The target is a NIL domain-containing protein from Zeaxanthinibacter.

Target sequence: MKVLAHVKDFSSISDKMKIQRNLSKIMNVRILDSDLHTQALTILCGNEFALEQAIRELDRIGLPATFQVLNGQKRSSERSPQPVI

Starting antibody Fv, numbered sequentially along each chain: VH: EVQLQESGPSLVKPSQTLSLTCSVTGDSITRDYWSWIRKFPGNKLEYMGYISNSGNTYYHPSLKSRISITRDTSKNQHYLQLSSVTTEDTATYYCANLSGDYWGEGTLVTVSA VL: DIVLTQSPATLSVTPGDSVSLSCRASQSVAQLLHWYQQKSHESPRLLIKYASTSESGIPSRFSGSGSGTDFTLSINSVETEDFGMYFCQQSFSQSYTFGGGTKLEIK

A model of the two together, with the target as the first chain:
Amino acid sequence: MKVLAHVKDFSSISDKMKIQRNLSKIMNVRILDSDLHTQALTILCGNEFALEQAIRELDRIGLPATFQVLNGQKRSSERSPQPVI
Amino acid sequence: EVQLQESGPSLVKPSQTLSLTCSVTGDSITRDYWSWIRKFPGNKLEYMGYISNSGNTYYHPSLKSRISITRDTSKNQHYLQLSSVTTEDTATYYCANLSGDYWGEGTLVTVSA
Amino acid sequence: DIVLTQSPATLSVTPGDSVSLSCRASQSVAQLLHWYQQKSHESPRLLIKYASTSESGIPSRFSGSGSGTDFTLSINSVETEDFGMYFCQQSFSQSYTFGGGTKLEIK
């Protein structure tokens, strides 16, 4: 599942490094993009459990996010076979 | 379509081990997380734990000393064991895949002398 | 554990009324708050995921709102099939918890 997160307190390169460092430790979470100017974070989660861990971790490090799950389909797989069109 | 079915004894004596089976059809249990939830008299729901796609388990801390969740991937089944039961463990037990919103029908287990 | 407090415990309404059900968390759960319906003799059914995202096949009269600690499930123009129990559930903690439920019943 692809998730677009808005991190309102994401305001520095230090914050970007903090996000990268802490989310990279979570199994089945991959950062696809982070944009300091829009305060946007795009992540790929292998399942809903991975999303929960990512949101929990962002809150723990003081960078809480609101988010929207893109493409809205129920998906549960390590394979993440999302077609690109 | 994913379907789940709980099975096991409906009556268990105090101090015994409650053992339930969840049979899954329509998907492999190695592809997702599978949970046990129970509903007490009075409509209180309690999350008990899960078994992951890789076979790792999580147990709610209130149950951690008494609960075991296991699986047999060749039968596409997962199992709940709850040891040292008391009358307070009387509940309807559900197996579920929460991410897909697939639930079994539930099975009432009564703990009574 | 994160305690979810649902109010009211019972809500008596006439079909056609619009209602709101409250869920309050003892600490922030971000948007990781979900709403289930359980009718008599049925398994729970997911209505709303992530505070405000409706599940596929859920009537548009159901909607959710909130973030952090205060959440609301709204039902516009209650239908007779909507009577039953409603539970909130948080997945912010790995130790998932459910609220005590709200019973929606006919007046």

All structures and binding changes here are computed predictions, not laboratory measurements.

In the presence of VL Tyr50→Leu, predicted binding to the target is sharply diminished. In the starting design, this CDR-L2 tyrosine lies against Leu51, Phe67 and Val69 of the target. With leucine, the complex can no longer be placed reliably. Hydrophobicity alone seems insufficient for this patch, and the starting design remains the template for further mutations.

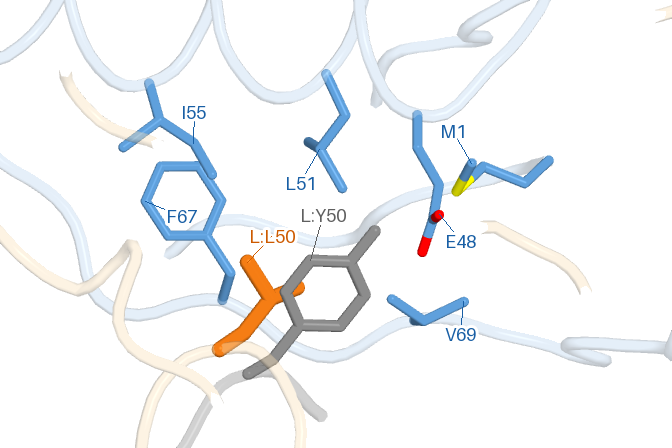
VL Tyr50→Leu near target Leu51, Phe67 and Val69, with the old side chain gray, the new one orange and target residues blue. The close-ups each come from a single predicted structure, whose polar contacts are dashed; only those that persist from model to model count as bonds in the text.

The binder is changed by VL Ser91→His, in CDR-L3, and predicted binding improves. Serine touches and hydrogen-bonds to target Glu52, while its backbone bonds to target Arg56. Histidine keeps the Glu52 contacts, though the backbone bond is not seen here. Its ring may fill the space beside the carboxylate better while still donating a hydrogen bond. This design becomes the template.

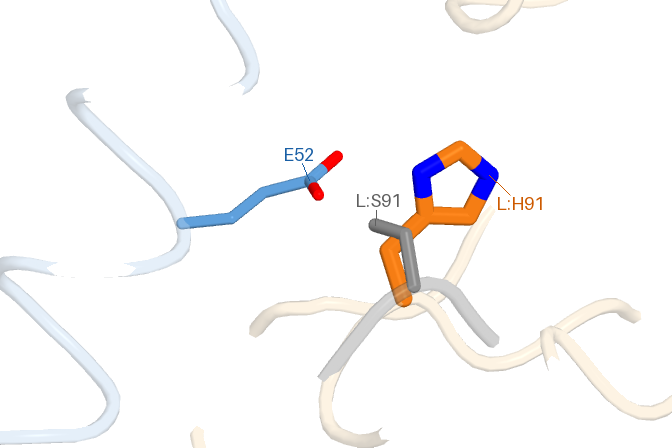
VL Ser91→His beside target Glu52.

If you make VH Asp101→Thr, predicted binding stays about where it is. The CDR-H3 aspartate sits near target Glu48, another negative charge. Threonine has no consistent partner on the target, and the pose shifts. Removing the apparent repulsion brings no net benefit, so the template keeps Asp101.

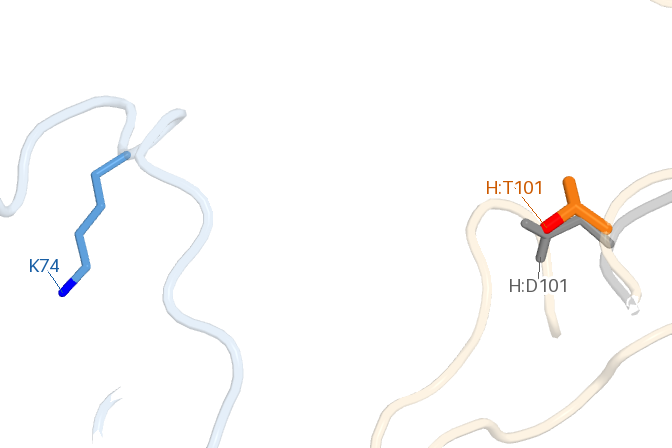
VH Asp101→Thr with target Lys74.

The design combining VH Tyr50→Met, VH Ser99→Leu and VL Gln94→Asn far outperforms the template in predicted binding. All three original residues only graze the target. Now VH Met50 rests against target Phe49, VH Leu99 lies along target Glu48, and VL Asn94 hydrogen-bonds to target Arg56.

The pose shifts, bringing VH Tyr58 onto Phe49 and VH Leu98 onto Glu48. VH Asp32 replaces VH Asp101 as the acid near Glu48, and the salt bridge from VL Lys49 to Glu48 disappears. Closer packing plausibly outweighs that loss, though no one mutation can take the credit. All three enter the template.

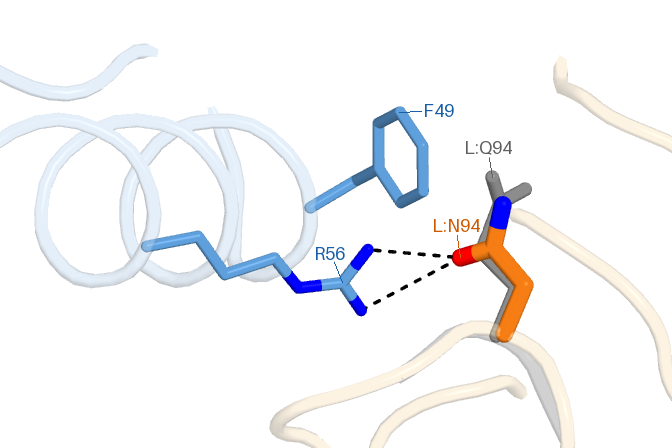
VL Gln94→Asn with target Phe49 and Arg56.

With VL Thr53→Gln, binding appears enhanced in the model. The CDR-L2 threonine only brushes target Gln73. With a shift in pose, glutamine reaches target Gln68 and Val69 and hydrogen-bonds to the Val69 backbone. A longer side chain ending in an amide is well suited to finding the main chain of a strand. Gln53 is carried forward.

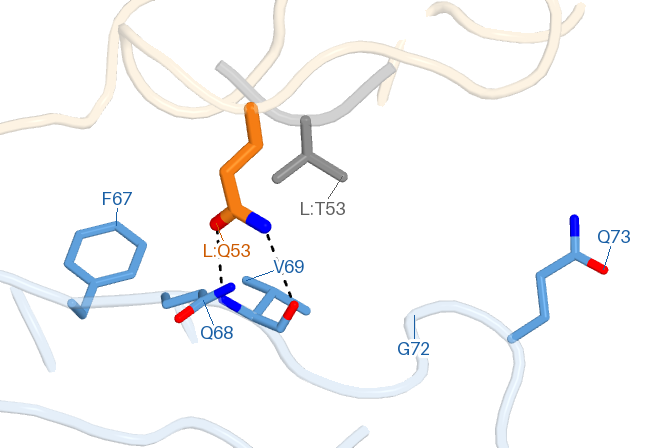
VL Thr53→Gln beside target Gln68, Val69 and their neighbors.

The next design carries VH Arg31→Asn, VL Tyr50→Lys and VL Phe92→Glu. What follows for predicted binding is severe impairment, with no dependable pose. Arg31 is marginal in the template, just reaching target Arg75, but Tyr50 covers the hydrophobic patch and Phe92 lies over target Arg56 and Asp59. Lysine would bring charge to a nonpolar surface, and glutamate could be repelled by Asp59 even if Arg56 attracts it. These effects cannot be separated, and the template stands.

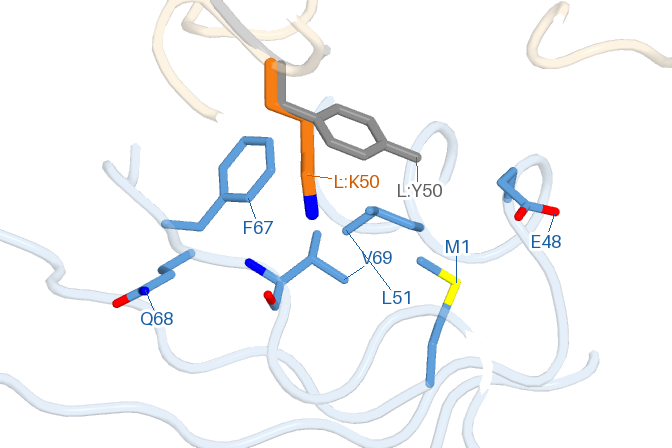
VL Tyr50→Lys, laid onto the template's pose near target Leu51, Phe67 and Val69.

If you make VH Leu99→Ser, VL Gln53→Thr and VL Asn94→Gln together, predicted binding drops steeply. Thr53 loses hold of the target strand, and Gln94 gives up the hydrogen bond to target Arg56. Ser99 still touches target Glu48, but in the shifted pose VH Leu98 leaves both Glu48 and Phe49. VL Lys49 regains its salt bridge and VH Asp32 moves away from Glu48, yet these tidier charge pairings do not compensate. None of the reversions is kept.

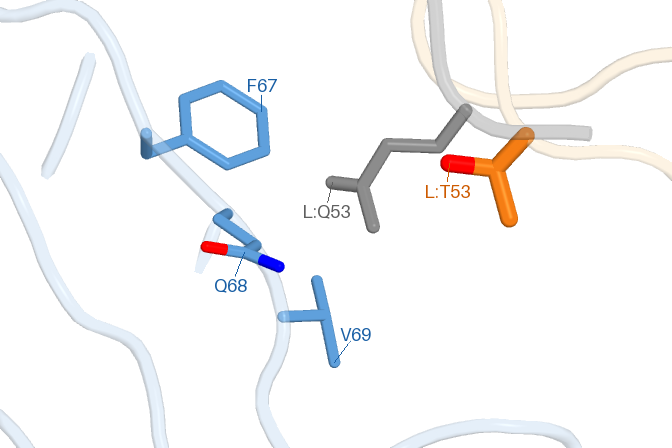
VL Gln53→Thr beside target Phe67, Gln68 and Val69.

A design with VH Asp32→Arg, VL Leu32→Glu and VL Phe92→Trp falls far below the template in predicted binding. No reliable pose emerges. Arginine could in principle relieve the charge clash with target Glu48. However, VL Leu32 sits against target Glu52, Ile55 and Phe67, where glutamate would meet another acid and two nonpolar side chains. Tryptophan also adds bulk over target Arg56 and Asp59. The glutamate is a plausible culprit but is not isolated, and the template is unchanged.

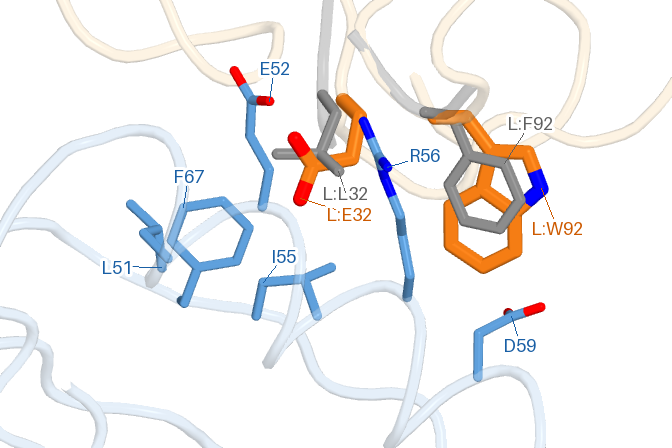
VL Leu32→Glu and Phe92→Trp, laid onto the template's pose near target Glu52, Ile55, Arg56, Asp59 and Phe67.

In the presence of VL Gln53→Thr, His91→Ser and Tyr96→Phe, predicted binding is greatly diminished, and the model finds no convincing arrangement. In the template, Tyr96 hydrogen-bonds to target Glu52 and Arg56, which phenylalanine cannot do without the hydroxyl. His91 also engages both, by now including the backbone bond to Arg56, and Gln53 holds the target strand. Disturbing several polar anchors at once probably explains the loss, and the design is set aside.

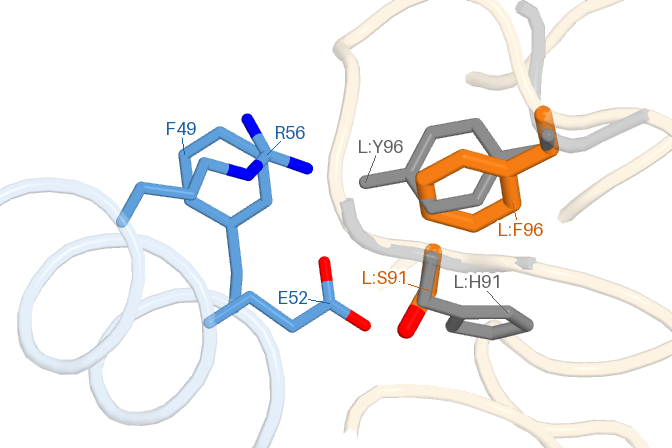
VL His91→Ser and Tyr96→Phe, laid onto the template's pose with target Phe49, Glu52 and Arg56.

The binder is changed by VL Leu32→Thr alone. The predicted result is a large loss of binding, without a trustworthy pose. This CDR-L1 leucine spans Glu52 and Ile55 on the target's helix and Phe67 on its strand. Threonine is shorter and more polar, and probably cannot fill that junction. Leucine stays.

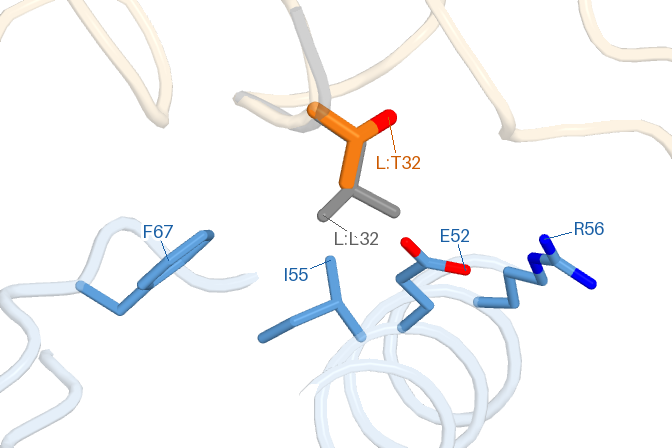
VL Leu32→Thr, laid onto the template's pose among target Glu52, Ile55, Arg56 and Phe67.

If you combine VH Arg31→Lys, VH Tyr58→Asp and VL Leu32→Phe, predicted binding goes down sharply, and the pose is unresolved. The first mutation is conservative and peripheral. The second replaces a ring that touches target Phe49 with a small acid, and the third may crowd the junction by target Ile55 and Phe67. Either of those two could account for the result, so phenylalanine is not ruled out on its own. The template carries on as before.

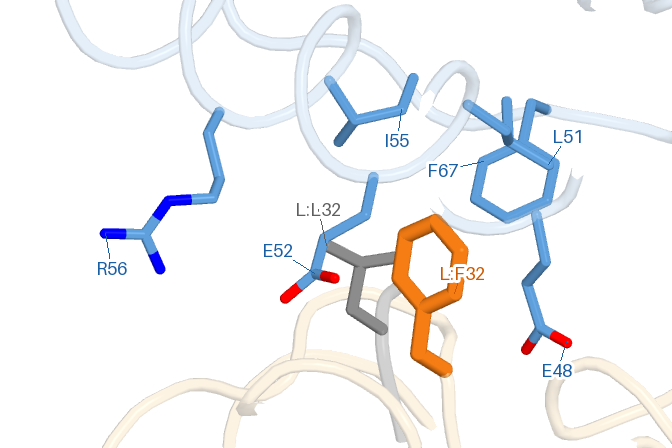
VL Leu32→Phe surrounded by target residues including Glu52, Ile55 and Phe67.

The VL Tyr96→Asn design is predicted to bind far less well than the template. Tyrosine lies against target Glu52 and hydrogen-bonds to both it and Arg56. Asparagine instead bonds to target Gln68, in a different pose altogether. It likely lacks the reach to bridge the two charged residues, so the new bond is better read as a sign of displacement than as a gain. Tyr96 is retained.

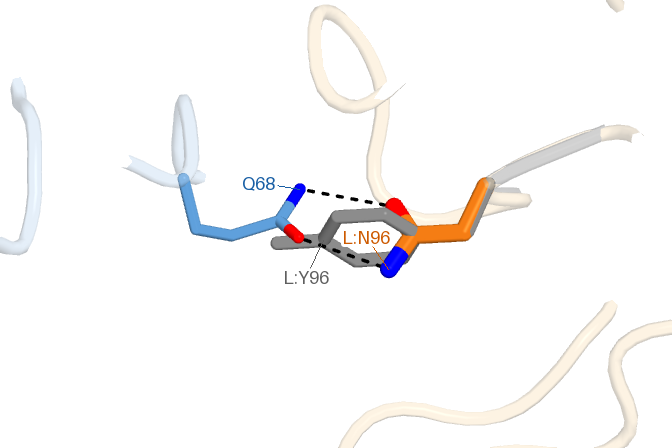
VL Tyr96→Asn with target Gln68, the template being laid onto the new pose.

With VL His91→Leu, modelled binding appears much diminished, and no pose is well supported. Leucine offers similar bulk but cannot supply the side-chain hydrogen bond to target Glu52 that both histidine and serine make. It may leave that carboxylate covered and short of a partner. The template keeps histidine.

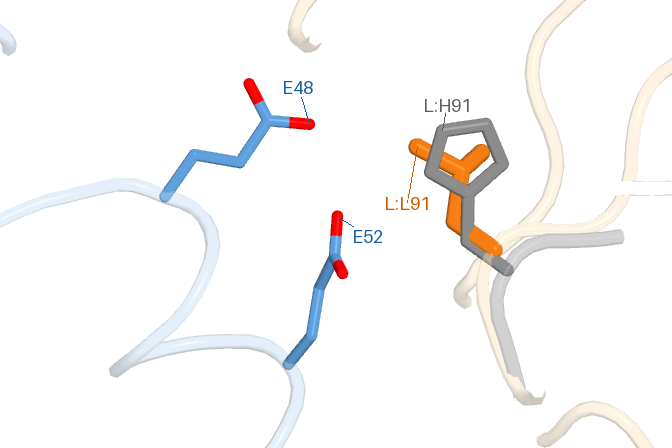
VL His91→Leu near target Glu48 and Glu52.

The binder is changed by VH Met50→Ala, and predicted binding weakens. The CDR-H2 methionine leans on target Phe49, whereas alanine makes no lasting contact, and VH Leu98 also slips off target Glu48. Since the original tyrosine only grazes Phe49, a flexible hydrophobic side chain may matter more than sheer size. Met50 remains.

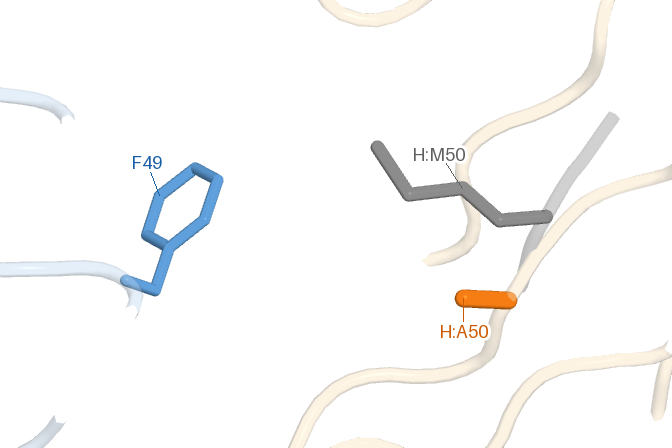
VH Met50→Ala beside target Phe49.

If you make VL His91→Ser by itself, predicted binding goes down, though less than with leucine. Serine preserves the contacts with target Glu52 and the backbone bond to Arg56, so the local contacts do not explain the drop. Elsewhere, VL Gln53 loses its contact with target Gln68 and its bond to the Val69 backbone, and VL Tyr96 loses its bond to Arg56. VL Lys49 pairs with target Glu48 again, and VH Asp101 approaches that acid. Histidine may help seat the wider interface, and it stays.

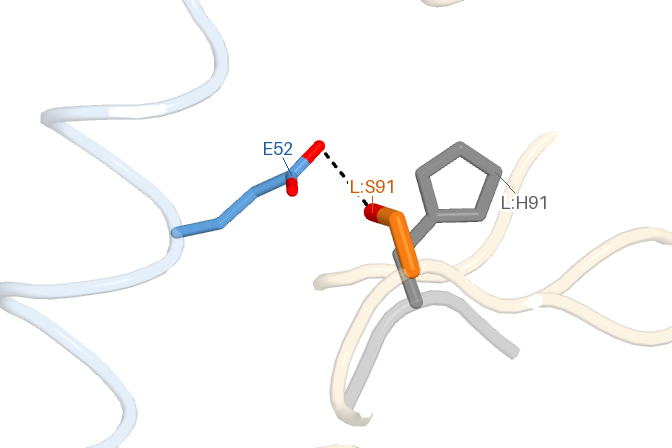
VL His91→Ser beside target Glu52.

The design with VL Ser28→Thr, Tyr50→Phe and Ser93→Gly substantially underperforms the template in predicted binding, and yields no credible pose. The two serines make only glancing contact, with target Asp59 and Arg56 respectively. Phenylalanine keeps the ring that covers target Leu51, Phe67 and Val69 but drops the hydroxyl, while glycine could loosen CDR-L3. The template's contacts do not reveal which mutation is responsible, and none is adopted.

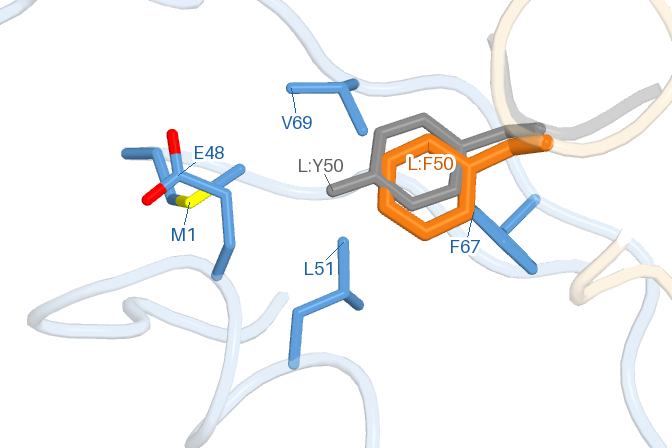
VL Tyr50→Phe, laid onto the template's pose near target Leu51, Phe67 and Val69.

The best design overall carries VH Tyr50→Met and Ser99→Leu with VL Thr53→Gln, Ser91→His and Gln94→Asn. It has a confidently modelled interface and is predicted to bind far better than the starting design.

Final sequence: VH: EVQLQESGPSLVKPSQTLSLTCSVTGDSITRDYWSWIRKFPGNKLEYMGMISNSGNTYYHPSLKSRISITRDTSKNQHYLQLSSVTTEDTATYYCANLLGDYWGEGTLVTVSA VL: DIVLTQSPATLSVTPGDSVSLSCRASQSVAQLLHWYQQKSHESPRLLIKYASQSESGIPSRFSGSGSGTDFTLSINSVETEDFGMYFCQQHFSNSYTFGGGTKLEIK

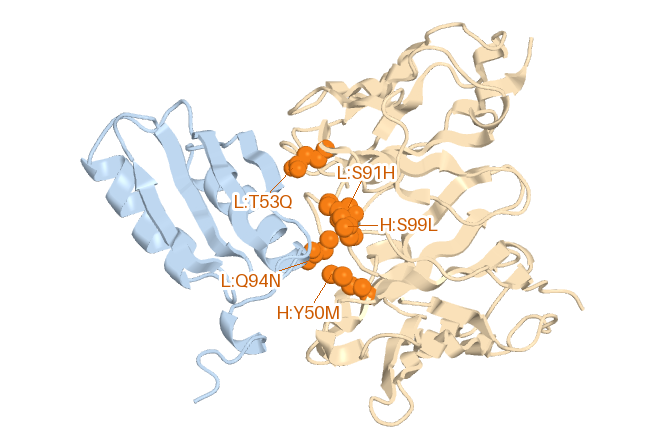
The whole final complex, with the target pale blue, the binder pale orange and side chains that differ from the start as orange spheres.

For this target, the predictions favor polar partners for Glu52 and Arg56, with close packing on either side. VL His91 and Tyr96 supply hydrogen bonds to that charged pair, joined at Arg56 by VL Asn94 and the backbone of VL Phe92. Position 91 does best with a hydrogen-bonding ring, and position 96 appears to need a long polar side chain.

The target's Leu51, Ile55, Phe67 and Val69 favor VL Leu32 and Tyr50, where no design with a replacement holds up. Beside them, the amides of VL Gln31 and Gln53 reach the strand backbone at Phe67 and Val69. Target Phe49 and Glu48 favor aromatic and aliphatic cover from VH Tyr33, Met50, Tyr58, Leu98 and Leu99.

The predictions argue against shortening VL Leu32, VL Tyr96 or VH Met50, and against putting leucine at VL 50 or 91. Designs that add charge to the nonpolar patches also fare badly, although each includes other mutations. Charge matching at target Glu48 looks like a low priority: the best design lacks the VL Lys49 salt bridge and tolerates VH Asp32 nearby.